An exposed phenylalanine, set on a helix among glutamates, glycines and a tyrosine, is the most distinctive residue of this site on a Phytophthora transcription activator GCR1-like domain-containing protein. Its designed partner is a helical minibinder of 94 residues.

The target sequence is MLSKRPKDLYELWGEYEFGLNGLKPAKEFTAAERGANKFAYTRRKVFWDVVSAFVRTGFTSDVAIDKIYAAYGRQLSVTRILTALRTDKHQGGHPSLRL

The binder starts as SAILVSVRTGRFLAEAYFRAGEEVIAAALRRKGLSKKQKKQLVAAGEKFRKRISKIYLAVTRSASGEVDLEDLLRQLRRALRDARRAARRILRQ

The two are predicted to dock like this:
């Protein structure tokens, strides 16, 4: 299903795009699979949506992730960054991450 | 090897090769007249390819030096893509 402990945002992106450690890519999850992992999926989806939006505009995934790290700080854990992204989403997203 | 590239370049390359192999499988799946068995086999070949790229991407991302050997990385990516192409051709000939 979903990996338990991605170590950084680059690994978290890999979970979406390729799947990690033999697991299915999160971008290919069915509605039932998303529901079965609802808590973890919902938190991570905020991040995946931000990176995907930048990529659709023409940035590489690495540049998009660098912008997220610049907004929140590389010292924060993946979990803390996901929490911050979710909190900021309620107010239109972090100013540096708006397209 | 003497040529080192950043992990950023390594991730970019892994993502580029992934897209190329996905297209190989997608193009094969678009062929008319595929049996149910052939469709299943193509999906499985795509999964095998994806798992190889995922391992390479993780190894690049976890590089302690922040750099990777370009020739070794390209060898791994090229082999993964070549194996996906060979698998697709074999399945289509059934």
């Amino acid at each position: 299903m979903l990996s338990k402990r991605p170590k950084d945002l680059y690994e978290l992106w890999g979970e979406y795009e390729f799947g990690l450690n033999g697991l299915k890519p999160a971008k290919e999850f069915t509605a039932a699979e998303r529901g079965a992992n609802k808590f973890a999926y919902t938190r991570r989806k905020v991040f995946w949506d931000v990176v995907s939006a930048f990529v659709r505009t023409g940035f590489t995934s690495d540049v998009a992730i660098d912008k997220i790290y610049a907004a929140y700080g590389r010292q924060l854990s993946v979990t803390r960054i996901l929490t911050a992204l979710r909190t900021d989403k309620h107010q239109g997203g972090h100013p540096s991450l708006r397209l | 090897s003497a040529i080192l590239v950043s992990v950023r370049t390594g991730r970019f390359l892994a993502e580029a090769y992934f897209r190329a192999g996905e297209e190989v499988i997608a193009a094969a799946l678009r062929r008319k007249g595929l049996s149910k068995k052939q469709k299943k086999q193509l999906v499985a070949a795509g999964e095998k390819f994806r798992k190889r790229i995922s391992k390479i991407y993780l190894a690049v991302t976890r590089s302690a030096s922040g750099e990777v050997d370009l020739e070794d990385l390209l060898r791994q990516l090229r082999r993964a893509l070549r194996d996906a192409r060979r698998a697709a051709r074999r399945i289509l000939r059934q």

Binder helix 1 runs past target D62, T60 and E17, while helix 2 lies over target F18, G14, Y10 and E11. All structures, and all gains, losses or ties in binding, are computed rather than measured. Each mutant is made from the best binder so far, called the parent sequence.

The first mutant is R11->Q + F12->M + Y57->R. Binder R11 pairs with target D62 and touches Y10, and binder F12 rests on target T60. Binder Y57 covers target Y10, G14 and F18 and hydrogen-bonds to the Y10 backbone. Next to the parent sequence, this mutant is predicted to bind far worse. No reliable complex emerges, and the three edits cannot be weighed separately.

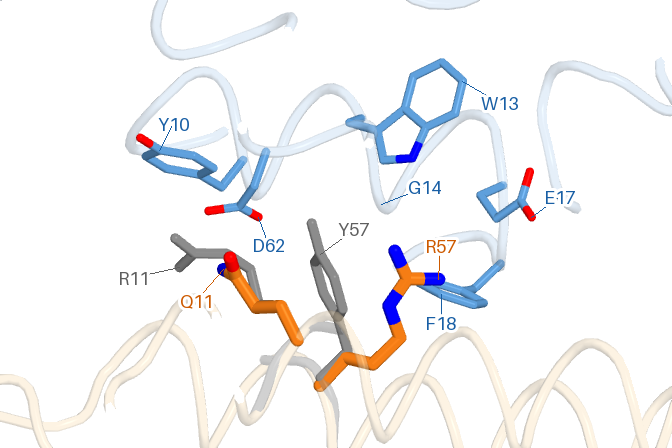
Y57->R and R11->Q near target Y10, F18 and D62, with old side chains gray, new ones orange and target residues blue. In every panel, a dashed line is a polar contact in that particular model; the text goes by what most predictions agree on, which may be fewer bonds.

R8->H replaces an arginine that forms salt bridges with target D62 and D66. The computed verdict is beneficial, and the edit is kept. Binder H8 hydrogen-bonds to target D62 and lies against Y10, so a compact polar ring may fit here better than a long charged chain.

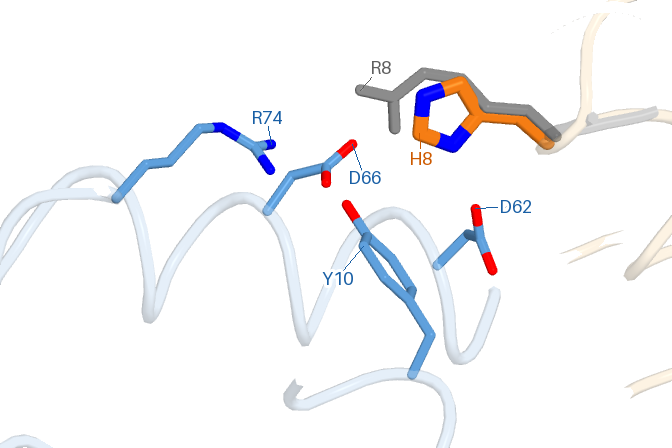
R8->H beside target Y10, D62 and D66.

H8->Q + F12->L + S54->Q + L58->F alters that histidine, the ring on target T60, a serine bonded to the target G19 backbone and a leucine against target E11. With these edits, the binder is expected to be a far looser partner. It cannot be placed with confidence. Crowding at position 54 is one possible cause among several.

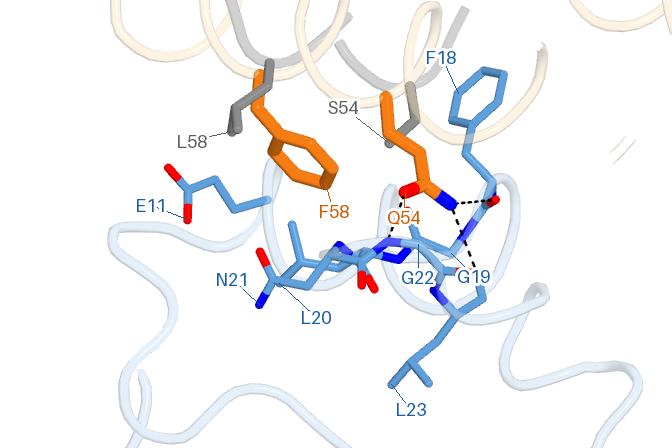
S54->Q and L58->F near target E11, G19 and L20.

F18->P acts on the binder's own F18, which lies against target E17 and F18. The mutant shows greatly reduced binding in the model. The binder sits differently, and the proline makes no lasting contact. Lacking an amide hydrogen, proline probably disturbs helix 1 besides removing the aromatic ring.

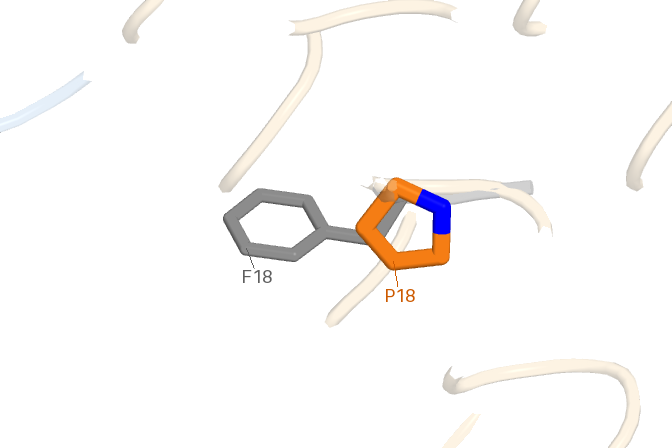
F18->P in the binder.

E15->I removes a glutamate that touches target F18 and hydrogen-bonds to S61, but lies near the target's acidic E17 and D62. For this mutant, the modelled interface binds better, and it becomes the parent sequence. Binder I15 keeps the contact with target F18, which binder S54 now also touches, while binder R19 and E22 gain salt bridges to target E17 and K27, respectively. Relief of charge repulsion probably outweighs the lost hydrogen bond.

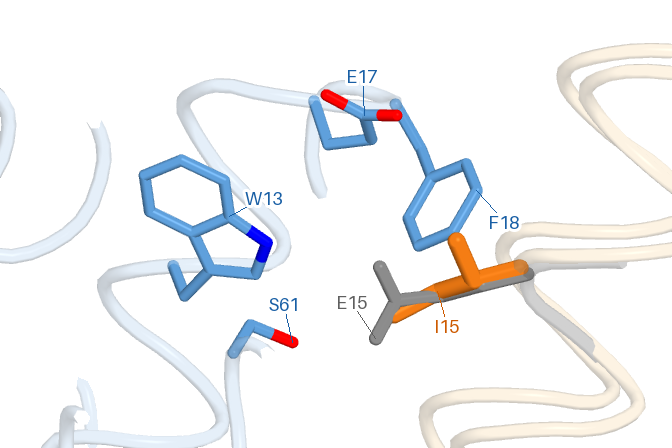
E15->I among target W13, E17, F18 and S61.

In F18->Y + S54->A + T61->N, the first two positions start against target F18, with the serine also bonded to the target G19 backbone. The threonine only grazes target D8, Y10 and E11. Compared with the parent sequence, the mutant is predicted to bind better, and all three edits are retained. Binder Y18 meets target E17 and F18, A54 rests on target F18, and N61 hydrogen-bonds to target D8 and E11, although binder H8, I15 and I53 lose some packing. The asparagine's bonds are a plausible benefit, but no edit is isolated.

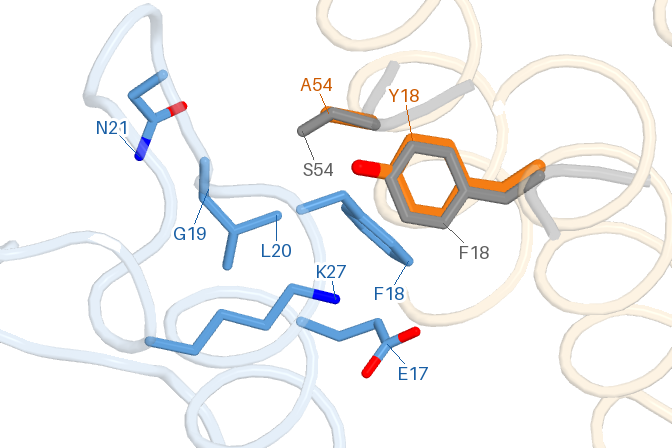
F18->Y and S54->A around target E17, F18 and G19.

F49->M concerns a residue with no persistent target contact. The calculation finds it inconsequential, and the parent sequence stands. Methionine does not engage the target either, which probably explains the tie.

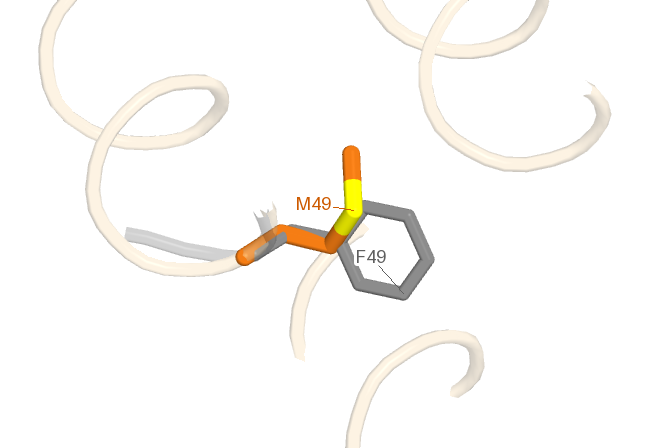
F49->M in the binder.

R62->P replaces the arginine paired with target E11. If it is introduced, the target is expected to find a much looser partner. The salt bridge disappears, as does the bond from binder N61 to the same glutamate. Lost charge and distortion of the end of helix 2 may both contribute.

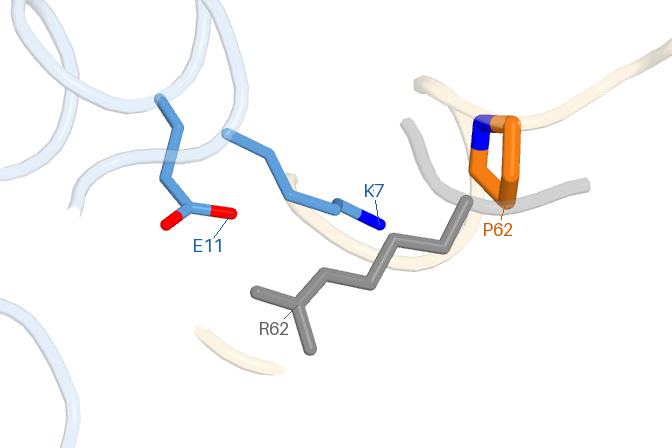
R62->P near target K7 and E11.

Y57->A shortens the side chain spanning target Y10, G14 and F18. This mutant shows reduced predicted binding. Alanine reaches only target F18, the bond to the Y10 backbone is gone, and the binder shifts. Because target G14 has no side chain, it likely leaves a hollow that a ring fills and a methyl group cannot.

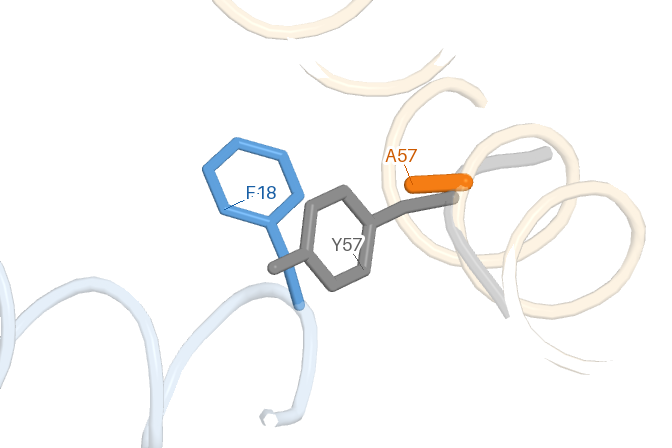
Y57->A beside target F18.

F12->H + R19->H + Y57->F + L58->F changes the ring on target T60, the arginine paired with target E17, the same tyrosine, and the leucine on target E11 and L20. Here the computed interface binds worse. Both histidines only brush their partners, and binder F57 keeps the packing but has no hydroxyl for the backbone bond. Binder F58 adds contact with target G14, and binder I15 and I53 regain target F18, suggesting that extra packing does not repay the lost interactions.

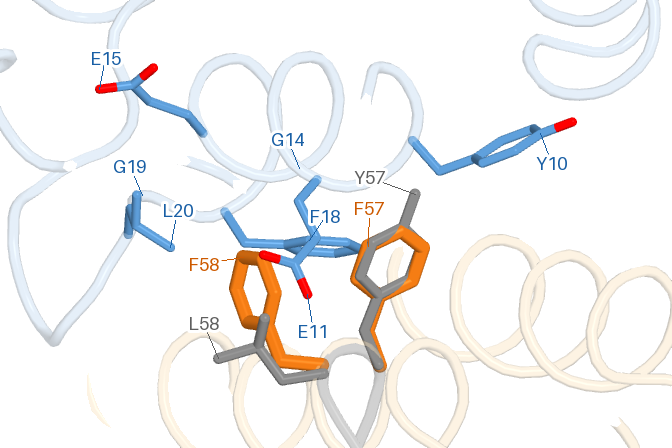
Y57->F and L58->F over target Y10, E11, G14 and L20.

R11->V + I15->M + K51->E replaces the arginine on target Y10 and D62, an isoleucine now skimming target W13, F18 and S61, and a lysine just reaching target G22. Beside the parent sequence, the mutant is predicted to bind about equally well, and it is not adopted. Binder V11 touches target T60 and D62, M15 meets target E17 and F18, and E51 has no stable partner. Salt bridges from binder positions 11, 19 and 22 vanish, perhaps offset by new packing along helix 1 and a bond from binder Y18 to the target E17 backbone.

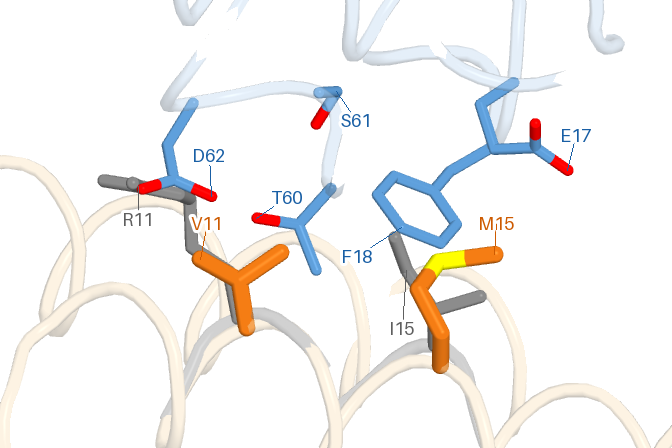
R11->V and I15->M near target E17, F18, T60 and D62.

R11->H + R50->Y + A54->I involves the partner of target D62 and two residues lying on target F18. Of these, binder R50 also touches target P25 and hydrogen-bonds to the backbone at target F18 and L23. The computed verdict is strongly detrimental. No trustworthy arrangement is found. Losing the backbone bonds or overfilling position 54 could each be responsible.

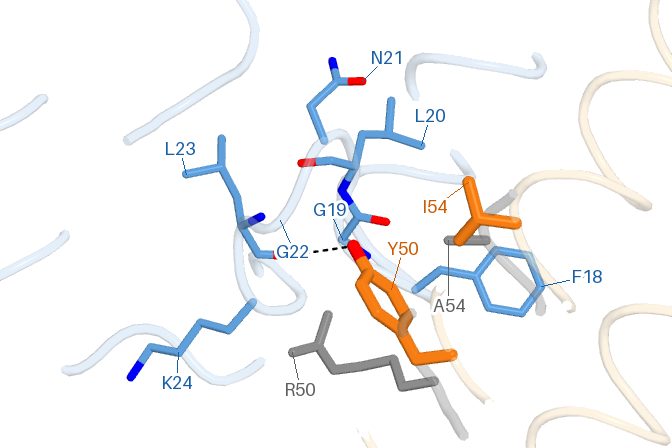
R50->Y and A54->I beside target F18, G19 and L23.

Y18->N + A54->L + R62->W exchanges the tyrosine on target E17 and F18, the alanine on target F18 and the arginine paired with target E11. So edited, the binder is predicted to be a far weaker partner. Binder N18 hydrogen-bonds to target E17 and L54 reaches target L20, but neither W62 nor N61 bonds to target E11, and binder R50 loses its bond to target L23. Added bulk seems a poor trade for these polar links, though the edits' effects are entangled.

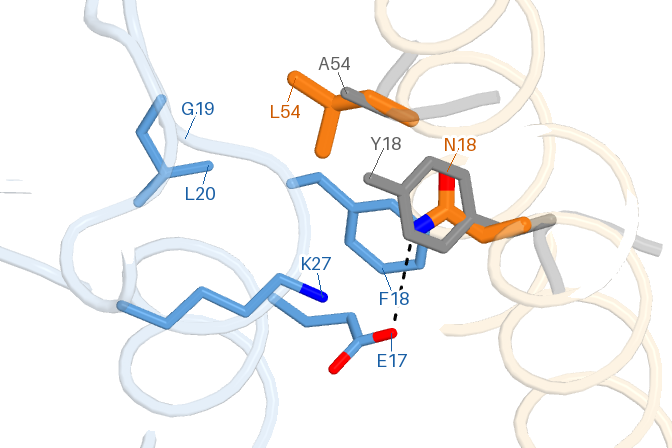
Y18->N and A54->L around target E17, F18 and L20.

Y57->R, now alone, replaces the ring over target Y10, G14 and F18. The mutant shows sharply reduced binding in the calculation. No dependable complex forms, so this edit could by itself account for the first mutant's result. A flexible, charged side chain apparently suits this patch even less than alanine does.

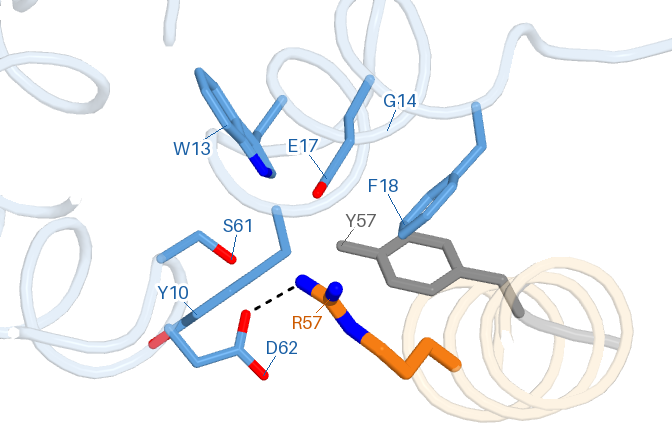
Y57->R near target Y10, G14 and F18.

N61->K changes the asparagine that hydrogen-bonds to target D8 and E11. For this mutant, the interface is predicted to bind far worse. Lysine forms salt bridges with both acids, but binder R62 loses its own to target E11. The neighbouring positive charges may compete, although the contacts hardly explain so large a loss.

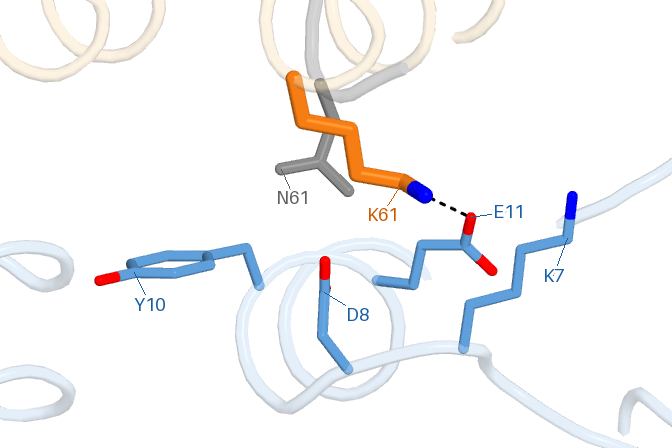
N61->K beside target K7, D8 and E11.

R19->G removes the side chain paired with target E17. Relative to the parent sequence, modelled binding is about the same, and the edit is not kept. Both that salt bridge and the one from binder E22 to target K27 disappear, which suggests that these pairs add little net stability.

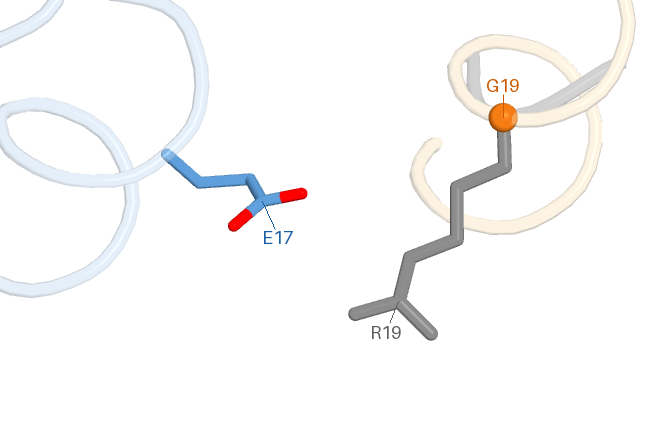
R19->G beside target E17.

F49->M + L58->V + S65->D + L73->V shortens the leucine on target E11 and L20 and alters three residues without lasting target contacts, in helix 2, the following loop and helix 3. The calculation judges it beneficial, and all four edits are carried forward. Binder V58 only grazes the leucine's partners, while binder K51 settles against target G22. These contacts do not explain the gain, and F49->M was neutral alone.

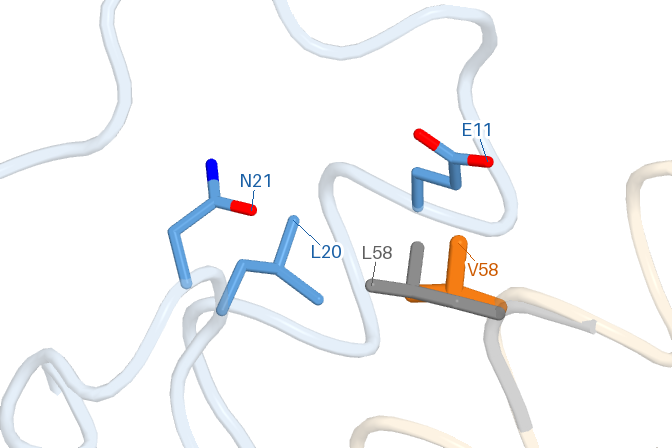
L58->V near target E11 and L20.

This mutant is the best design overall and is predicted to bind far better than the start, in a confidently modelled complex. It carries R8->H + E15->I + F18->Y + F49->M + S54->A + L58->V + T61->N + S65->D + L73->V.

Its sequence is SAILVSVHTGRFLAIAYYRAGEEVIAAALRRKGLSKKQKKQLVAAGEKMRKRIAKIYVAVNRSADGEVDLEDVLRQLRRALRDARRAARRILRQ

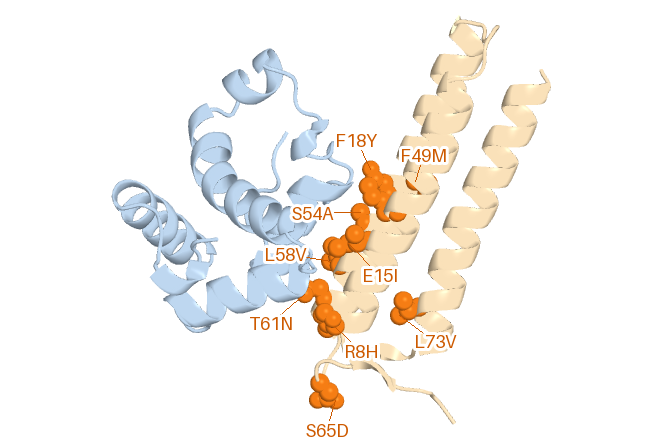
The whole final complex, with the target pale blue, the binder pale orange and side chains that differ from the start as orange spheres.

The predictions favor a binder that surrounds target F18 and bonds to the nearby backbone. The clearest preference is for tyrosine at binder position 57, covering target G14 and bonding to Y10. Around it, they favor a nonpolar residue over an acid at 15 and, on less direct evidence, an aromatic ring at 18, arginine at 50 and a small side chain at 54. At the acidic edges of the site, they favor histidine at binder position 8 for target D62, and asparagine at 61 beside arginine at 62 for target D8 and E11.

Opposite charge alone is a poor guide to predicted binding: the salt bridge from binder R19 appears dispensable, and compact hydrogen-bonding residues outperform arginine at 8 and lysine at 61. The predictions disfavor proline in the contacting helices, alanine or arginine at 57 and, although it appears only alongside other edits, a bulky residue at 54.